The target is a probable chorismate pyruvate-lyase from Gammaproteobacteria, or possibly one domain of that protein.

Target sequence: MSGHHTRLRWCNQKSCFSTELNAEIKSWLFDSGSLTARLLKHCSGTFSVKVLSVKRATPTPDEIKALKLKVRSQAIIRQVLLLCDGQPVVYARTIIPVSSLRGSLRGIVLLGNRSLGAVLFSDKNMQRKPMEITSLKVTHKFHAWTGCSSKEAIWGRRSIFILKNQELLVSEFFLPELLN

Starting minibinder, 93 residues: SEKLYRLLEAIGKVLDRADNEGLIIGPYIKIPRDDYERILEEGARAADNPVVRRAMRILGDNIRGAEDGYVIPYDILDRIWARALDEYIEMLE

The site combines strand residues of the target, including V54 and R56, with a stretch of helices and loops carrying G103, R106, V109 and L110. The binder meets this surface with helices 1 and 4. All structures and binding outcomes described here are computed, and however reasonable they seem, none has been measured. Each variant is made from and compared with the parent sequence, meaning the best design up to that point.

## Variant 1: E93→N

Following E93→N, the target is predicted to be bound better than by the starting design. The binder's terminal glutamate only grazes target V54 and K55, whereas asparagine forms a hydrogen bond to the backbone of V54. The short, neutral amide probably helps fasten the end of the binder to this strand. N93 is carried forward.

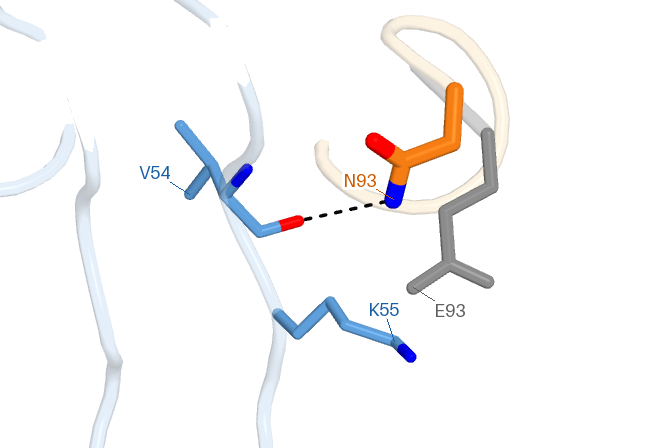
E93→N beside target V54 and K55, with the old side chain in gray, the new one in orange and target residues in blue. The close-ups each come from a single predicted structure, whose polar contacts are dashed; some don't hold up in repeat predictions, and the text doesn't count them.

## Variant 2: L15→Q/D16→S

According to the structural model, L15→Q/D16→S decreases binding. In the parent's helix 1, L15 lies against target R106, while D16 forms a salt bridge with that arginine and touches target G103. The variant cannot be placed reliably on the target. Removing both a nonpolar neighbor and a countercharge from R106 may be responsible, and the parent is retained.

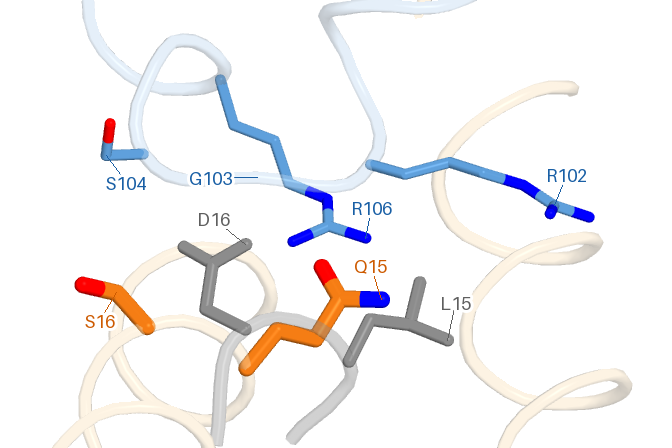
L15→Q/D16→S with target R102, G103, S104 and R106.

## Variant 3: L15→F/D16→E

Under L15→F/D16→E, predicted affinity goes up. Phenylalanine takes over leucine's contact with target R106, and the longer acid at position 16 leaves target G103 and R106 for S104. The binder's salt bridges from positions 16 and 19 to R106 disappear, as does a contact between binder I89 and target I76. An aromatic ring against arginine may outweigh these losses, but neither substitution can be credited alone. Both are kept.

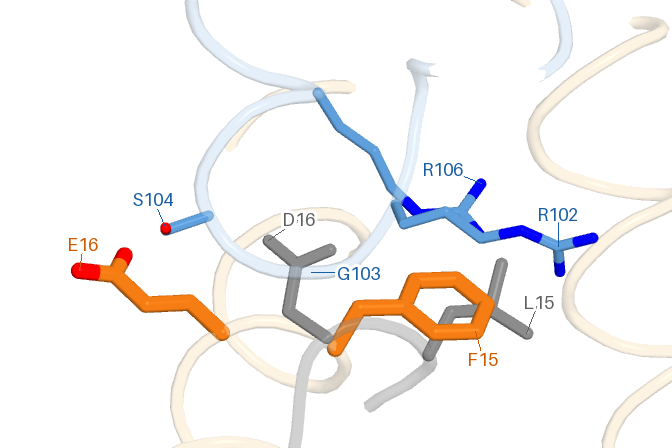
L15→F/D16→E with target R102, G103, S104 and R106.

## Variant 4: E16→F

E16→F is expected to make a worse binder. Glutamate rests against target S104, which the new ring scarcely reaches, and the binder shifts position. Despite new contacts from binder Y5, F15 and D19, target R106 loses its contacts with binder F15 and Y74, and target L101 parts from binder W81. The rearrangement appears to cost more than it returns, so E16 stays.

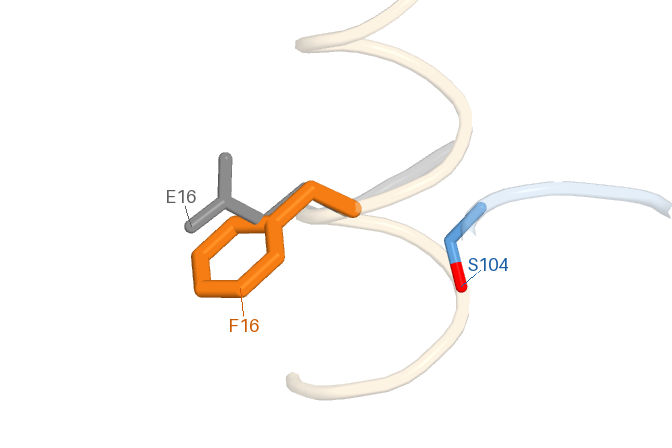
E16→F near target S104, with the old binder superimposed on the new pose.

## Variant 5: D78→H

The D78→H variant is predicted to associate with the target less readily than the parent sequence. A salt bridge from helix 4 to target R106 becomes a hydrogen bond. Binder W81 also loses target V109, although binder I89 regains target I76. Either the lost charge or the bulkier ring could account for the decline. D78 is retained.

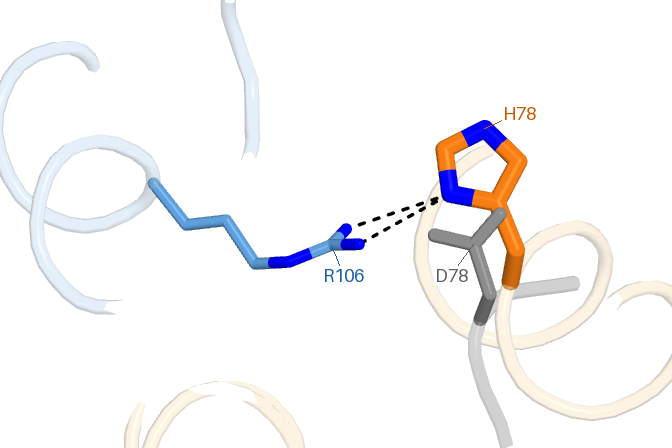
D78→H beside target R106.

## Variant 6: I89→F

The computed effect of I89→F is that binding gets stronger. From helix 4, isoleucine reaches only target V54, while phenylalanine spreads across V54, K55, I76 and V109. The larger ring seems to cover this mostly nonpolar patch more completely, spanning the target's strands and neighboring helix. F89 joins the parent sequence.

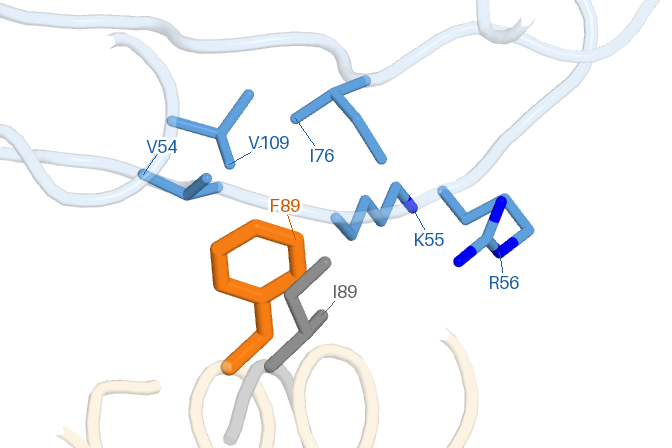
I89→F among target V54, K55, R56, I76 and V109.

## Variant 7: D19→R

After D19→R, the target is expected to be bound far more weakly. Both residues hydrogen-bond from helix 1 to the backbone of target G103, but arginine leans on target S104, which binder E16 no longer touches. Binder D78 gains a salt bridge to target R102. These exchanges hardly explain so large a drop, and a plausible cause is positive charge placed near target R102 and R106. D19 stays.

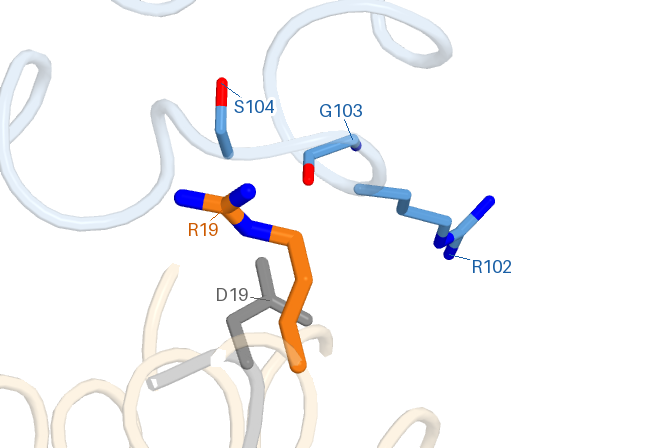
D19→R near target R102, G103 and S104.

## Variant 8: A82→M

In the model, A82→M increases binding to the target. The alanine on helix 4 makes only marginal contact with target R56. Methionine lies against R56 and extends to target V98 and L101, suggesting that its flexible, nonpolar chain fills space left empty by alanine. M82 is carried forward.

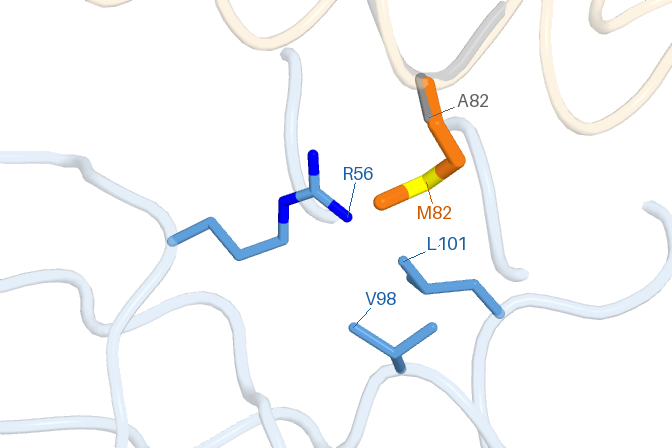
A82→M with target R56, V98 and L101.

## Variant 9: W81→F/F89→L

With W81→F/F89→L, computed affinity falls sharply. Tryptophan on helix 4 spans target L101, R106 and V109, of which phenylalanine keeps only R106. Leucine at binder position 89 holds target V54 and K55 but loses I76. Both replacements are hydrophobic, so size and shape probably matter, though their separate costs are unresolved. Neither is kept.

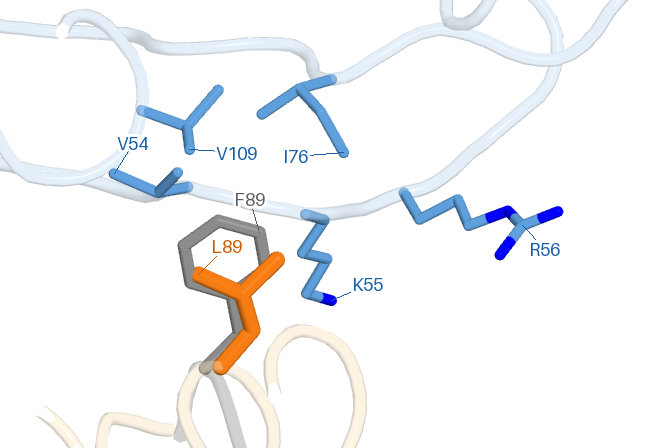
The F89→L substitution with target V54, K55, R56, I76 and V109.

## Variant 10: L8→G

L8→G is predicted to give a much poorer binder. Leucine on helix 1 sits against target L110, which glycine hardly touches, and a new contact from binder L85 to L110 does not make up the difference. Besides removing nonpolar surface, glycine may loosen the helix. L8 is retained.

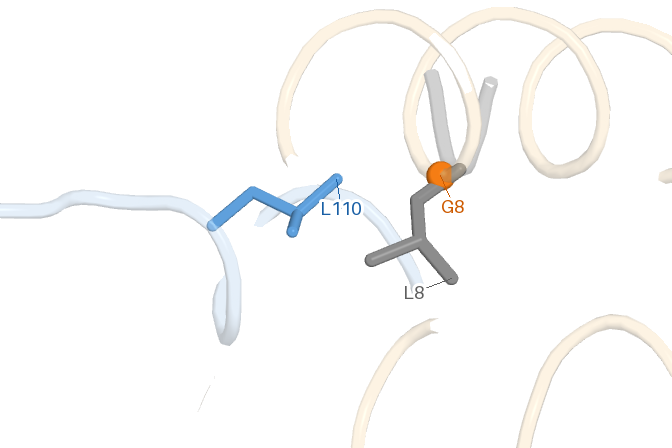
L8→G beside target L110.

## Variant 11: W81→Q

The W81→Q variant is modelled as associating far less readily than the parent sequence. Glutamine offers a hydrogen bond to target R106 in place of tryptophan's broad contact with L101, R106 and V109. This single substitution isolates position 81 and suggests that a polar link cannot replace the surface buried by the indole ring. W81 stays.

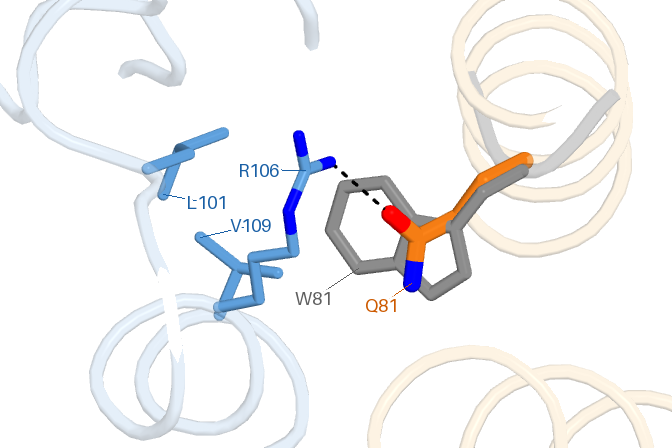
W81→Q with target L101, R106 and V109.

## Variant 12: D78→N

The expected effect of D78→N is that binding stays about the same. As with histidine, the salt bridge to target R106 becomes a hydrogen bond, but here the surrounding contacts survive. The charge therefore seems dispensable, and histidine's penalty more likely reflects its shape or bulk. With no clear gain, the parent keeps D78.

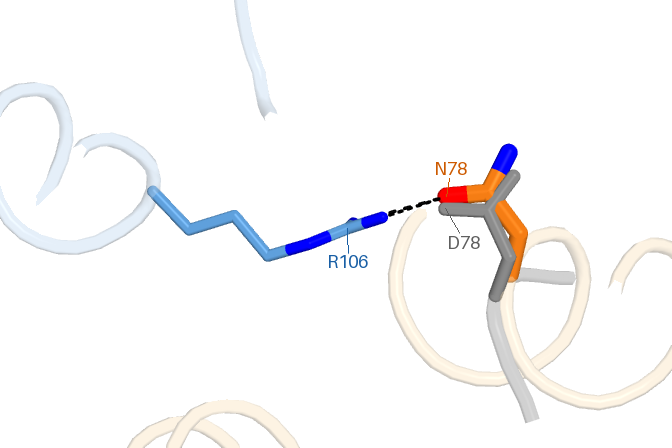
D78→N beside target R106.

## Variant 13: Y88→D/F89→A

Following Y88→D/F89→A, the target is predicted to be bound far less well. In the parent, Y88 covers target L110 and F89 covers target V54, K55 and I76. The variant has no dependable bound arrangement from which to read new contacts. Losing adjacent rings presumably strips much of the nonpolar surface from this end of helix 4, and the pair is discarded.

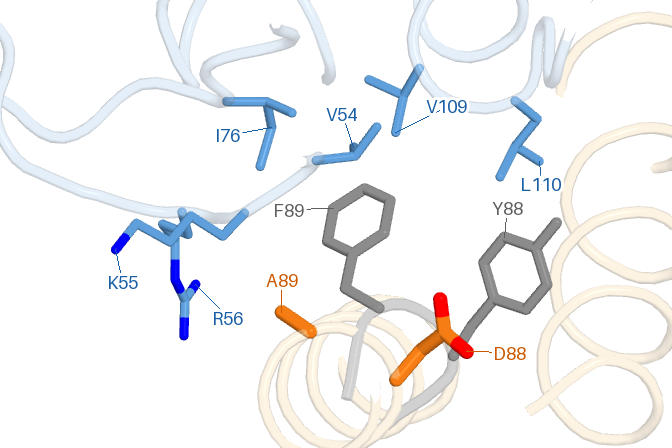
Y88→D/F89→A with target V54, K55, I76, V109 and L110.

## Variant 14: E16→N/F89→S

According to the model, E16→N/F89→S greatly decreases binding. Asparagine only brushes target S104, and serine trades the ring's contacts with the target strands for a hydrogen bond to the V54 backbone. Binder W81 exchanges target L101 for L110, which binder Y88 releases, while binder Y5 and E9 gain polar contacts. Loss of the ring is a likely contributor, though not an isolated one. The parent is unchanged.

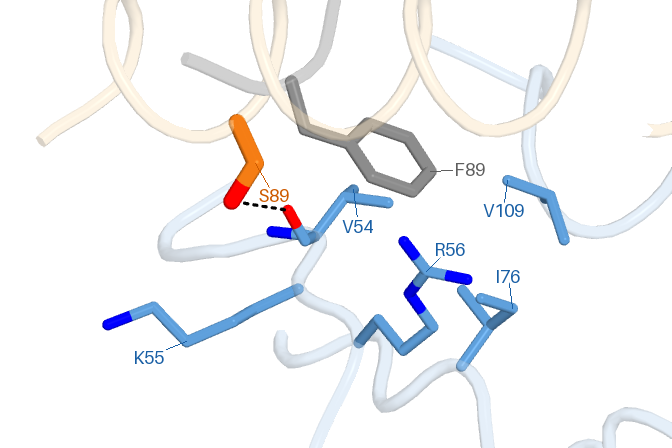
The F89→S substitution with target V54, K55, R56, I76 and V109.

## Variant 15: W81→L

Under W81→L, predicted affinity drops steeply. The model cannot settle on a placement for this variant, so leucine's contacts are unknown. It is probably too small to span target L101, R106 and V109 as tryptophan does. Together with the glutamine result, this points to a need for a broad aromatic surface, and W81 is retained.

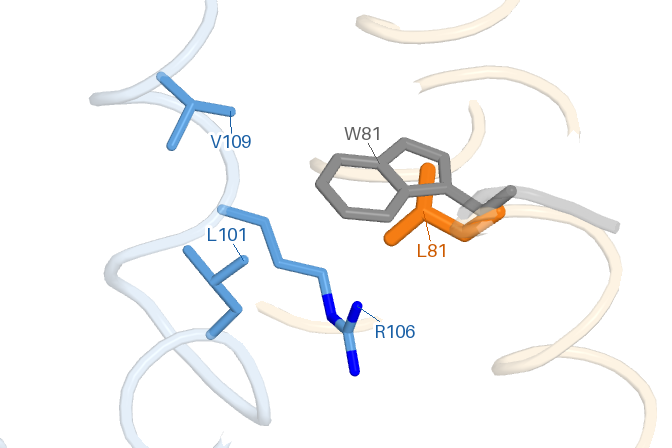
W81→L with target L101, R106 and V109.

## Variant 16: Y88→K/F89→L

Y88→K/F89→L is computed to be a worse binder. Lysine finds no lasting partner where tyrosine meets target L110, and leucine again falls short of target I76. Binder W81 also loses target L101. Reduced nonpolar coverage plausibly explains the decline, and neither substitution is adopted.

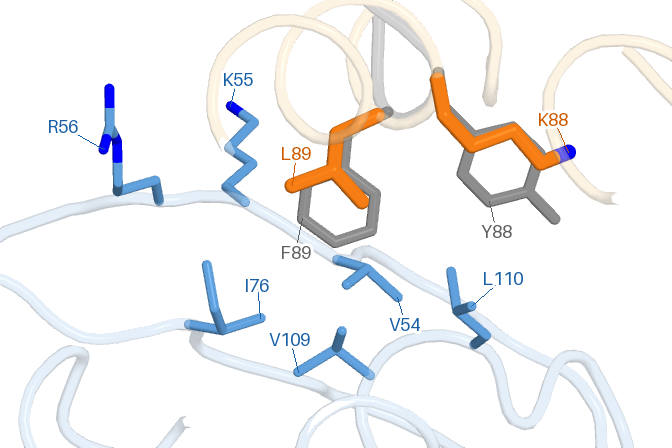
Y88→K/F89→L with target V54, K55, I76, V109 and L110.

## Variant 17: L85→A

The L85→A variant is expected to associate less readily than the parent sequence. Leucine on helix 4 touches target I76 and V109, while alanine makes no consistent contact. Binder W81 and M82 also lose target L101 and V98, respectively, suggesting that leucine helps seat its neighbors. L85 stays.

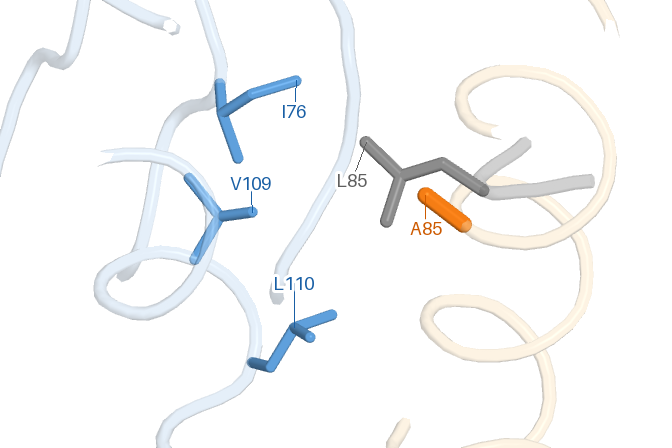
L85→A with target I76, V109 and L110.

## Variant 18: F15→Q/D86→W

The predicted effect of F15→Q/D86→W is that binding gets much weaker. The pair removes the ring lying against target R106 and the acid paired with target R56, and no reliable complex emerges. Either loss, or crowding by tryptophan, could be responsible. The parent is retained.

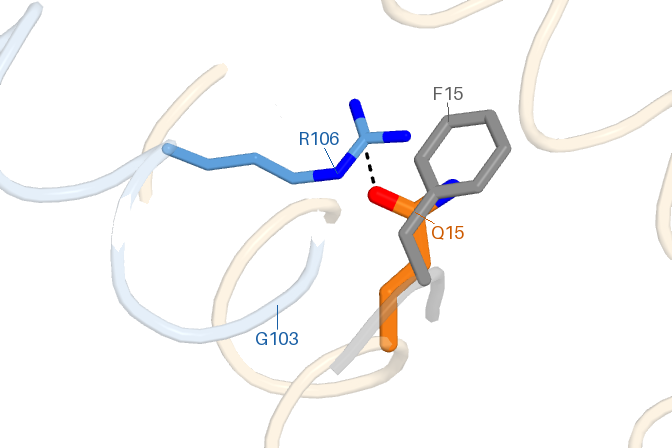
The F15→Q substitution near target G103 and R106.

## What the target favors

The best design carries L15→F/D16→E/A82→M/I89→F/E93→N. It has a confidently modelled interface and is predicted to bind far better than the starting design.

Final sequence: SEKLYRLLEAIGKVFERADNEGLIIGPYIKIPRDDYERILEEGARAADNPVVRRAMRILGDNIRGAEDGYVIPYDILDRIWMRALDEYFEMLN

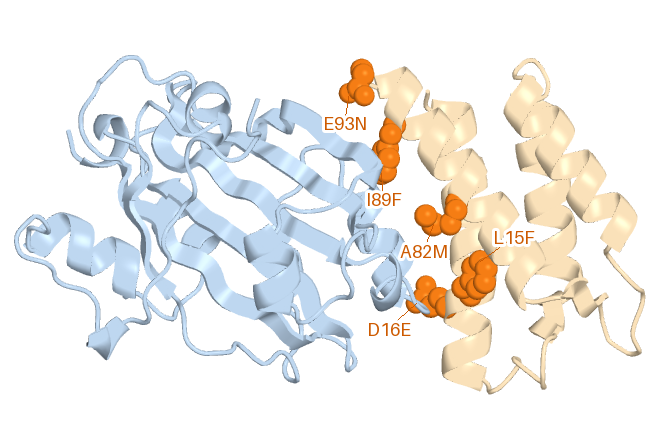
The whole final complex, with the target in pale blue, the binder in pale orange and side chains that differ from the start as orange spheres.

The predictions favor a continuous hydrophobic face on binder helix 4. Tryptophan at 81 covers target L101, R106 and V109, and methionine at 82 reaches R56, V98 and L101. Leucine at 85 meets target I76 and V109, while phenylalanine at 89 lies across the strands. Target L110 is covered by binder Y5, L8 and Y88, with the clearest evidence for L8.

Around this core, the models favor surrounding target R106 with binder F15, Y74 and a compact hydrogen-bond acceptor at 78, either aspartate or asparagine. Binder D19 and N93 make hydrogen bonds to the target backbone. Binder E16 meets target S104 and binder D86 pairs with target R56, although that salt bridge is not tested alone.

The predictions argue against shrinking the hydrophobic side chains or exchanging them for polar ones, even when a hydrogen bond results. They also disfavor arginine at binder position 19, phenylalanine at 16 and histidine at 78. Added bulk appears most useful where it reaches uncovered nonpolar surface on the target.